Interviewer: The target is a DUF695 domain-containing protein from Ralstonia pseudosolanacearum: MPNWVQRTSFGALVVISWPNVSEPGMPTKRESELHYAFEDELQAAEERDRTGVLAAVVTGDGKVEWYYLARSHDEFMRVLNKTLQGKPRLPIAISLEQDPEWSMYRSLAGMR

The starting design is a 90-residue minibinder: MSEELSEEDREIVEEIRELLERAREEAKKRGKTLEYSIRKSEKMGIYFLIYINGFYIRVSRYIKDAEALEEFIEDILEGRIRPQRLVELD

Predicted starting complex, target first:
């Protein structure tokens, strides 16, 4: 685990959701290629700036969700927006959460 | 696991294997089948692939606590409410 990822400084949770355009369930191969490209680029950018780490990816129920442990919502979103600058609009939705007790994040971060 | 593992990696893999076996048994009690594999890639290091109840889940090594992973899997299986505040991006 990178030493810069600590619960005390990474108390933000960012969930990015990308619904499939196809039927409920798993994405098509073309959709998966777009999802992986986005994932690779964003993960690299957030880690480079130490603003977030990708903790889990859940695929199913008609969507892909990326769970990021983030230093702050504002810093994470700044990197995300910069990463997307000049690109076609992506069909993603962002959930910005603060959980200082880590009640939801405990299942991702292993903090009890 | 086709890649060479360090001693530390081996300890992590063994700890997580016990967790995944326990999670498999819990899923079975609910009438669900959990399949898993433990892999390593240049980008993610050691990570876990879990397939359960129509979900395909990749979990990073940053999740080290067996109870936390078990709770995460349980939340997915029970369909619990996720964080409510959504911000759409252009």
């Amino acid at each position: 685990m990178p030493n810069w990822v600590q619960r005390t400084s990474f108390g933000a949770l960012v969930v990015i959701s990308w619904p499939n355009v196809s039927e409920p369930g798993m994405p098509t191969k073309r959709e998966s290629e777009l999802h992986y490209a986005f994932e690779d680029e964003l993960q690299a950018a957030e880690e480079r700036d130490r603003t977030g780490v990708l903790a889990a990816v859940v695929t199913g129920d008609g969507k892909v969700e990326w769970y990021y442990l983030a230093r702050s919502h504002d810093e994470f979103m700044r990197v995300l927006n910069k990463t997307l600058q000049g690109k076609p609009r992506l069909p993603i939705a962002i959930s910005l959460e603060q959980d200082p007790e880590w009640s939801m994040y405990r299942s991702l971060a292993g903090m009890r | 696991m086709s890649e060479e593992l360090s001693e530390e990696d081996r300890e992590i893999v063994e700890e997580i294997r016990e967790l995944l076996e326990r999670a498999r048994e819990e899923a079975k009690k609910r009438g669900k089948t959990l399949e898993y594999s433990i892999r390593k890639s240049e980008k993610m290091g050691i990570y876990f692939l879990i397939y359960i109840n129509g979900f395909y889940i990749r979990v990073s090594r940053y999740i080290k606590d067996a109870e936390a992973l078990e709770e995460f899997i349980e939340d997915i299986l029970e369909g619990r409410i996720r964080p409510q505040r959504l911000v759409e991006l252009d």

Where do they meet?

Designer: The binder's third strand and following loop pair backbone to backbone with the target strand spanning Ala55 to Thr59. Nearby, binder Lys43 and Arg58 form salt bridges with target Asp40 and Glu39, respectively. Every structure and outcome here is a computer prediction, with nothing measured experimentally.

Interviewer: With that design as the template, what do Lys43Arg, Gly54Asp and Tyr56Ser do?

Designer: Lys43 pairs with target Asp40, Gly54 grazes target Met26, Thr59 and Gly60, and Tyr56 hydrogen-bonds to the backbone of target Thr59. The variant is computed to be strongly unfavorable, with no reliable pose. Replacing a flexible glycine or a strand-friendly tyrosine may disturb the pairing strand.

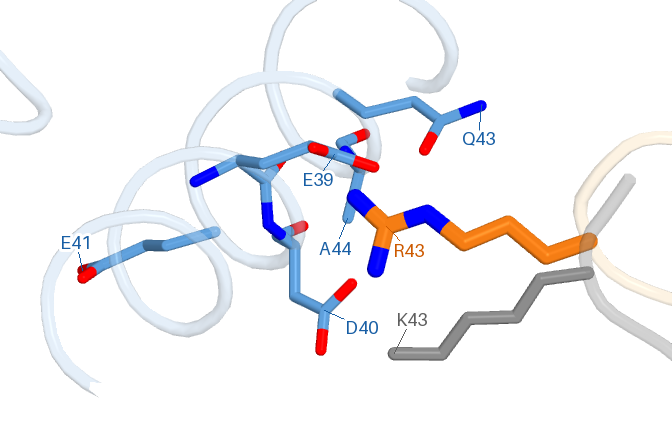
Lys43Arg overlaid on the template's pose near target Glu39, Asp40 and Gln43, with the old side chain gray, the new orange and target residues blue. Only one of the repeated predictions is pictured each time, with dashes for its possible hydrogen bonds; the text counts only contacts that most of the models share.

Interviewer: What about Ile16Phe, Ile63Leu and Pro83Ser?

Designer: Only Ile63 reaches the target, brushing Ala55. This combination is computed to be favorable and becomes the template. The binder shifts, Leu63 lightly touches target Trp102 and Tyr105, and Lys43 gains contact with target Glu39. Leucine may suit that aromatic patch, but its contribution isn't isolated.

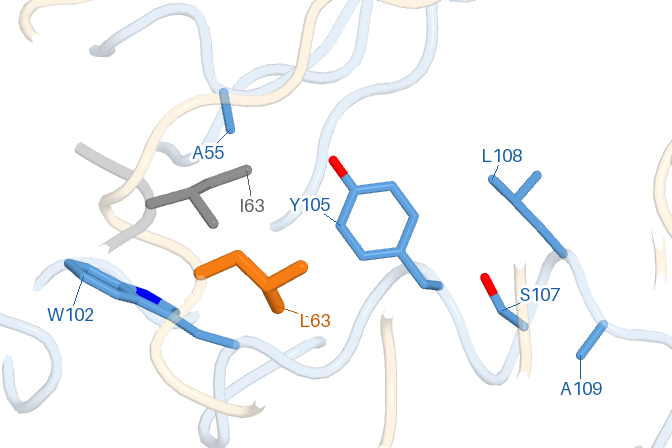
Ile63Leu with target Ala55, Trp102 and Tyr105.

Interviewer: And Glu67Tyr, Glu71Arg and Ile81Val?

Designer: Glu67 has no lasting target contact, Glu71 pairs with target Arg106, and Ile81 skims target Leu108. The result is computed to be neutral, so the template stays. Arg71 rests on target Tyr105 and binder Phe72 regains target Val58, perhaps offsetting the lost salt bridge.

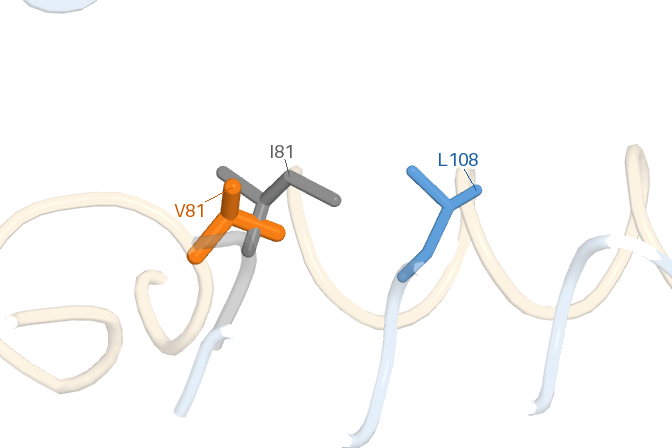
Ile81Val beside target Leu108.

Interviewer: How do Met44Arg, Ile57Ser and Asp65Glu fare?

Designer: Met44 lies against target Leu54, Ala55 and Ala56, Ile57 against target Val58, and Asp65 makes no steady contact. They are computed to be highly unfavorable, leaving no dependable pose. Serine would remove hydrophobic packing from the paired strand, one plausible cause.

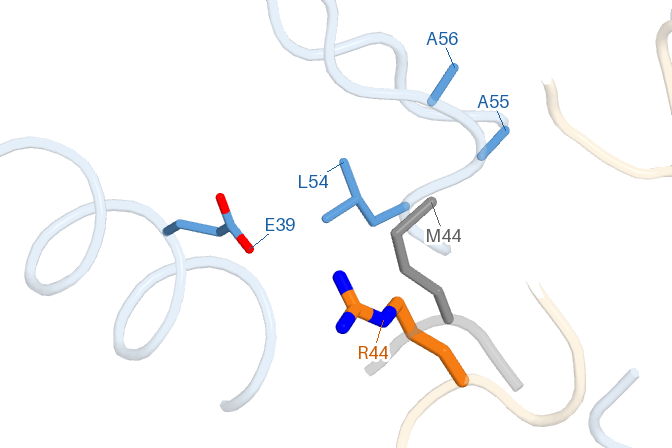
Met44Arg overlaid on the template's pose near target Glu39, Leu54, Ala55 and Ala56.

Interviewer: Suppose we take Arg58Gln, Tyr62Leu and Phe72Met.

Designer: Arg58 pairs with target Glu39 and touches Tyr36 and Val57. Tyr62 sits against target Met1 and Pro2, and Phe72 against target Tyr105 and Leu108. The change is computed to be severely unfavorable, and the pose becomes uncertain. Losing a charge and two aromatic rings probably strips away too much.

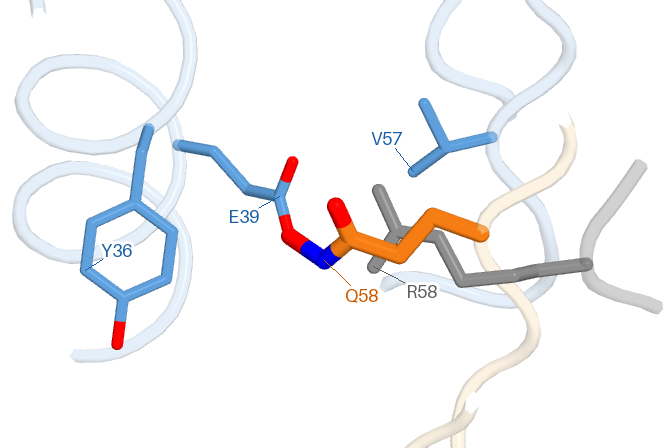
Arg58Gln with target Tyr36, Glu39 and Val57.

Interviewer: What happens with Glu42Gln, Lys43Glu and Ile57Glu?

Designer: Glu42 has no stable partner, Lys43 bridges target Glu39 and Asp40, and Ile57 contacts target Val58. These are computed to be very unfavorable, without a trustworthy pose. Glu43 would face two like charges, and Glu57 would put a charge against a hydrophobic residue. Either could be responsible.

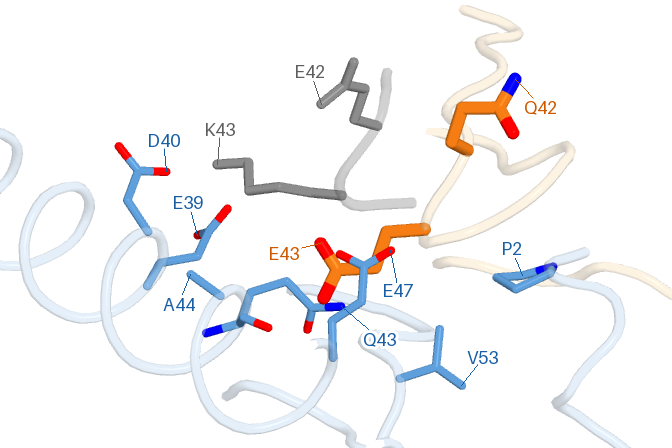
Lys43Glu and Glu42Gln overlaid on the template's pose near target Glu39, Asp40 and Gln43.

Interviewer: And Met44Arg with Val59Thr and Leu63Phe?

Designer: Met44 covers target Leu54 through Ala56, Val59 touches target Tyr105, and Leu63 grazes target Trp102 and Tyr105. The set is computed to be strongly unfavorable, and no clear pose emerges. Added polarity at 59 or bulk at 63 might not fit, though Arg44 could also contribute.

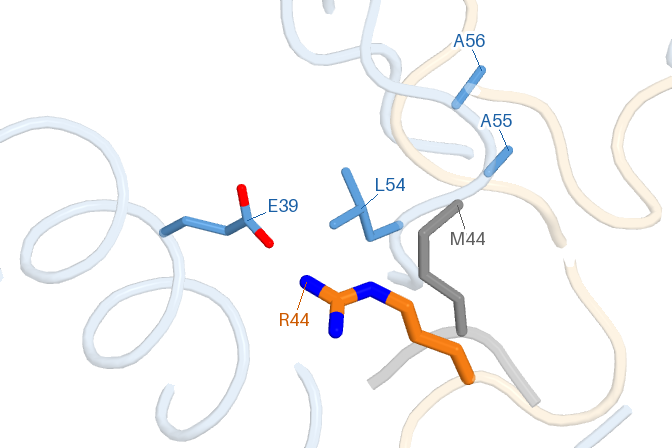
Met44Arg overlaid on the template's pose beside target Glu39 and Leu54 through Ala56.

Interviewer: Where do Met44Trp, Asp75Val and Leu89Phe lead?

Designer: Met44 has those same contacts, Asp75 brushes target Ala109 and Gly110, and Leu89 has no consistent partner. Their effect is computed to be neutral, and none is kept. Phe89 reaches target Ile92 and Ile94, while Trp44 retains only target Leu54, so gains and losses may cancel.

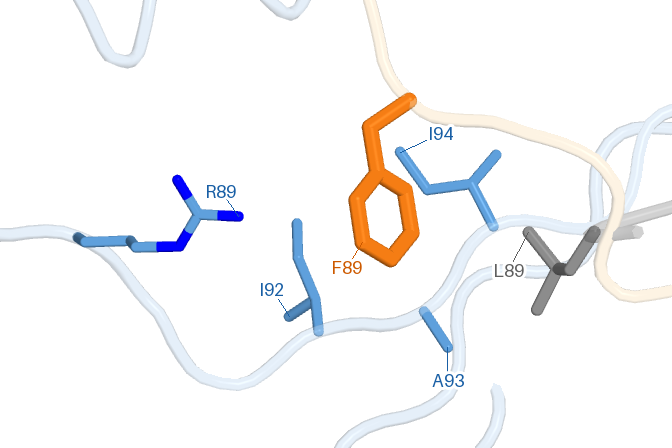
Leu89Phe near target Ile92 and Ile94, with the old binder overlaid on the new pose.

Interviewer: What of Phe55Leu, Leu63Gly and Arg82Thr?

Designer: Phe55 lies across target Val58, Gly60 and Asp61, and Leu63 skims the aromatic patch. Arg82 pairs with target Glu65, close to the like-charged Lys63. This variant is computed to be heavily unfavorable, with no convincing pose. All three side chains shrink, presumably costing packing and a salt bridge.

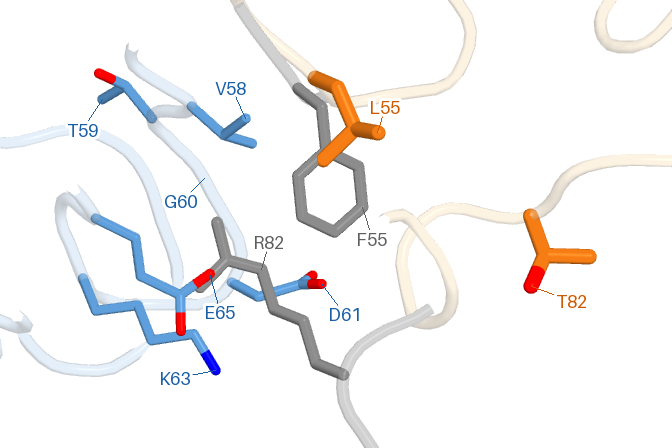
Phe55Leu and Arg82Thr with target Val58, Gly60, Asp61, Lys63 and Glu65.

Interviewer: How about Ile52Val and Glu67Ser?

Designer: Neither Ile52, in the second strand, nor Glu67, in the second helix, steadily touches the target. The pair is computed to be favorable and enters the template. The replacements make no lasting contact either, but the binder shifts and its Phe72 meets target Val58. The contacts don't reveal why.

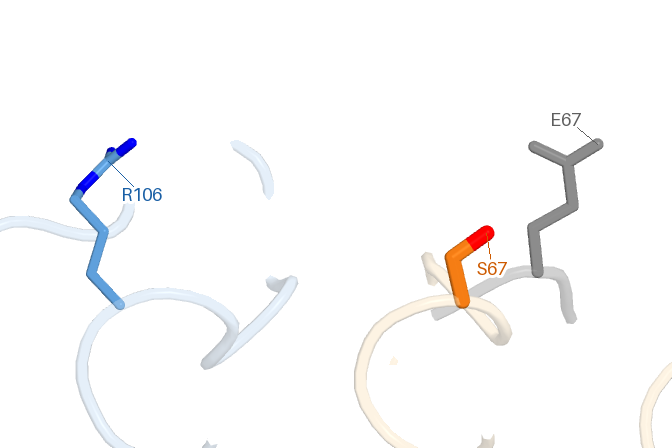
Glu67Ser near target Arg106.

Interviewer: Then Ile12Phe with Ser67Glu?

Designer: Both positions lack steady target contacts. The outcome is computed to be essentially neutral, leaving the template alone. Neither new residue engages the target, though the pose adjusts. Glutamate's easy return suggests that serine at 67 isn't essential.

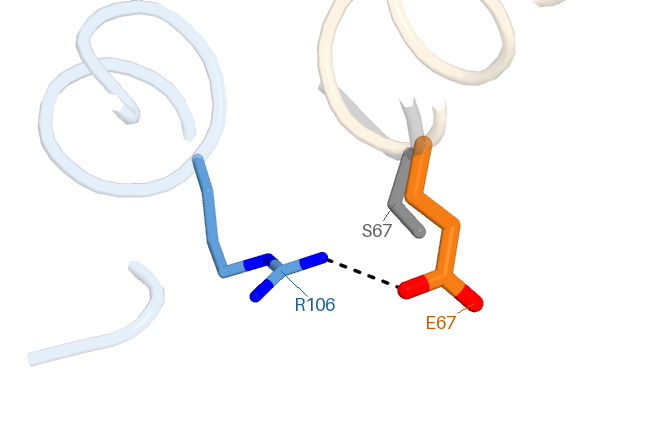
Ser67Glu near target Arg106.

Interviewer: What do Ser60Tyr, Glu71Arg and Leu86Asp bring?

Designer: Ser60 touches target Ala55 and bonds to its backbone, Glu71 now pairs with target Arg112, and Leu86 grazes target Ser17 and Glu65. Together they are computed to be unfavorable. Tyr60 keeps the backbone bond and adds target Leu54, and Arg71 moves to target Tyr105. But the binder shifts and its Lys43 loses both salt bridges, which may outweigh the added packing.

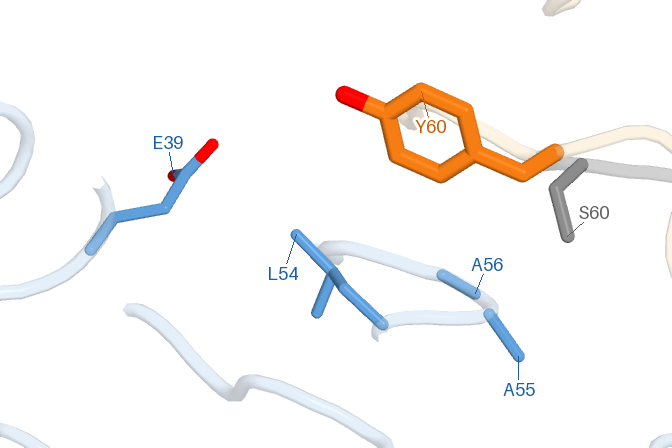
Ser60Tyr with target Glu39, Leu54, Ala55 and Ala56.

Interviewer: And Asp9Phe, Lys64Leu and Glu71Phe?

Designer: Asp9 has no regular partner, Lys64 bonds to target Trp102's backbone near the like-charged Arg7, and Glu71 pairs with target Arg112. This trio is computed to be neutral and isn't adopted. Leu64 meets target Tyr105 and Phe71 meets target Arg106, apparently an even trade of polar contacts for packing.

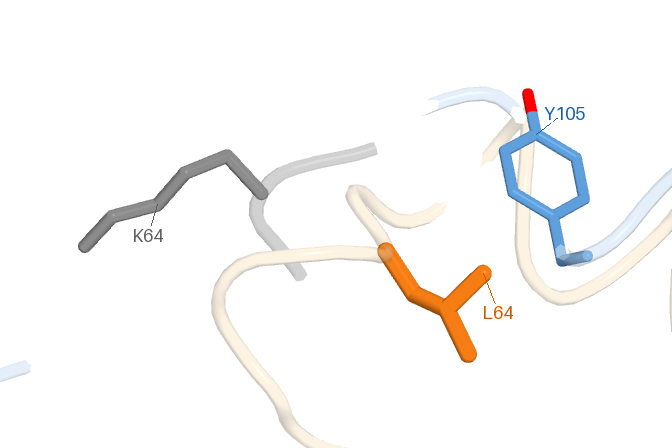
Lys64Leu beside target Tyr105, with the old binder overlaid on the new pose.

Interviewer: What comes of Lys43Glu, Met44Phe and Phe72Trp?

Designer: Lys43 engages target Glu39, Asp40 and Gln43, Met44 touches target Leu54, and Phe72 touches target Val58 and Leu108. The variant is computed to be deeply unfavorable, lacking a credible pose. Charge repulsion at 43 is again a suspect, although the larger rings could also crowd the interface.

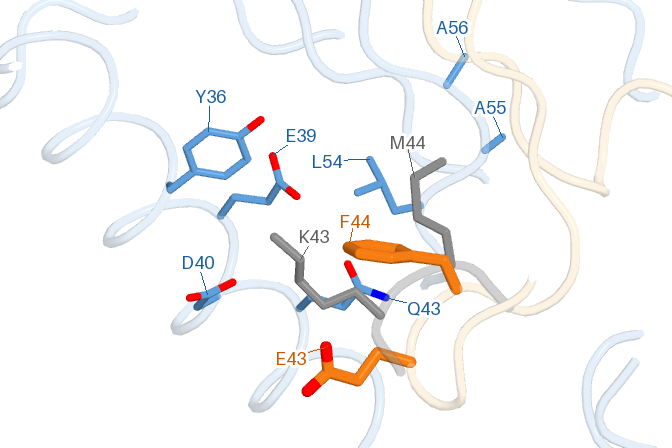
Lys43Glu and Met44Phe overlaid on the template's pose near target Glu39, Asp40, Gln43 and Leu54.

Interviewer: What about Met44Arg with Ser67Glu?

Designer: Met44 rests on target Leu54, and Ser67 holds no contact. These two are computed to be strongly unfavorable. Arg44 bridges target Glu39 and Asp40, while binder Lys43 loses target Glu39 and Gln43. New salt bridges evidently don't guarantee a better prediction.

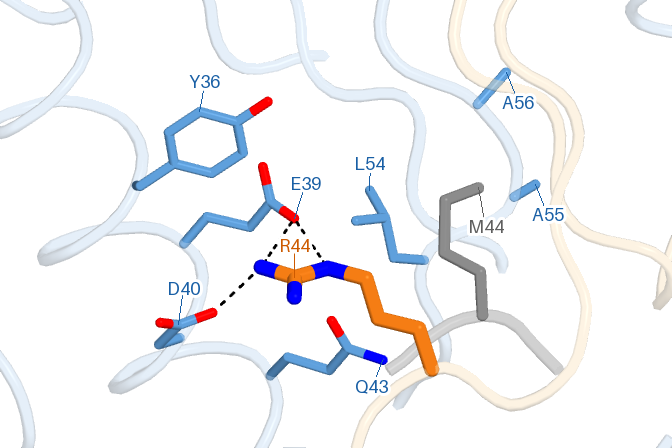
Met44Arg with target Glu39, Asp40 and Leu54.

Interviewer: And Met44Arg, Asn53Glu and Ser67Glu?

Designer: Again Met44 touches target Leu54, while Asn53, in a loop, and Ser67 have no steady partners. This set is computed to be favorable and becomes the template. Arg44 pairs with target Glu39, binder Lys43 keeps target Asp40, and binder Ser60 and Lys64 gain target Leu54 and Met1, respectively. Only Asn53Glu separates this from the previous variant, so it makes the difference in this background. Glu53 has no steady target contact, so it presumably acts through the binder's shape or charge.

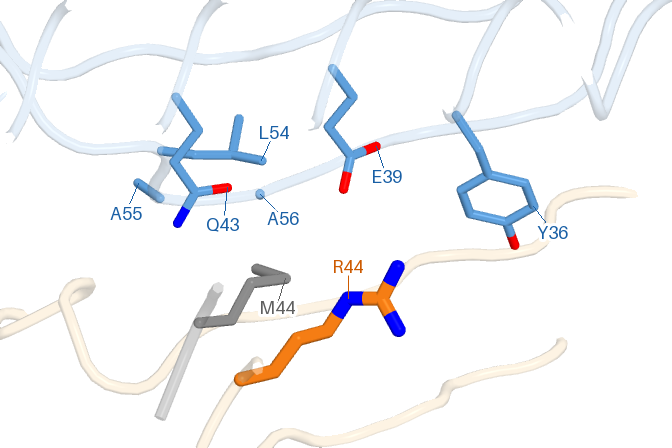
Met44Arg with target Tyr36, Glu39, Gln43 and Leu54.

Interviewer: Which design is best overall?

Designer: That one, carrying Ile16Phe, Met44Arg, Ile52Val, Asn53Glu, Ile63Leu and Pro83Ser. It is computed to be far more favorable than the start, with a confidently predicted interface: MSEELSEEDREIVEEFRELLERAREEAKKRGKTLEYSIRKSEKRGIYFLIYVEGFYIRVSRYLKDAEALEEFIEDILEGRIRSQRLVELD

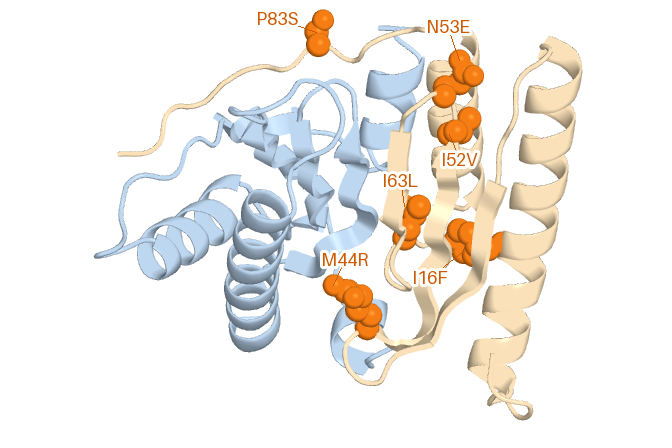
The final complex, with the target pale blue, the binder pale orange and side chains that differ from the start as orange spheres.

Interviewer: What does this target want from a binder?

Designer: The predictions favor a strand whose residues 56, 58 and 60 pair with the backbone of target Thr59, Val57 and Ala55. Hydrophobic binder residues surround that pairing: Phe55, Ile57 and Phe72 on target Val58, Tyr62 at the target's N-terminus, and Leu63 against target Ala55 and Trp102. Target Glu39 and Asp40 suit positive partners, namely Lys43, Arg58 and Arg44, the last favored only alongside Glu53. Position 71 is more permissive.

The predictions argue against an acid at 43, a polar residue at 57, and shrinking the aromatic side chains at 55, 62 and 72. Those mutations always came with others, so each warning remains an inference.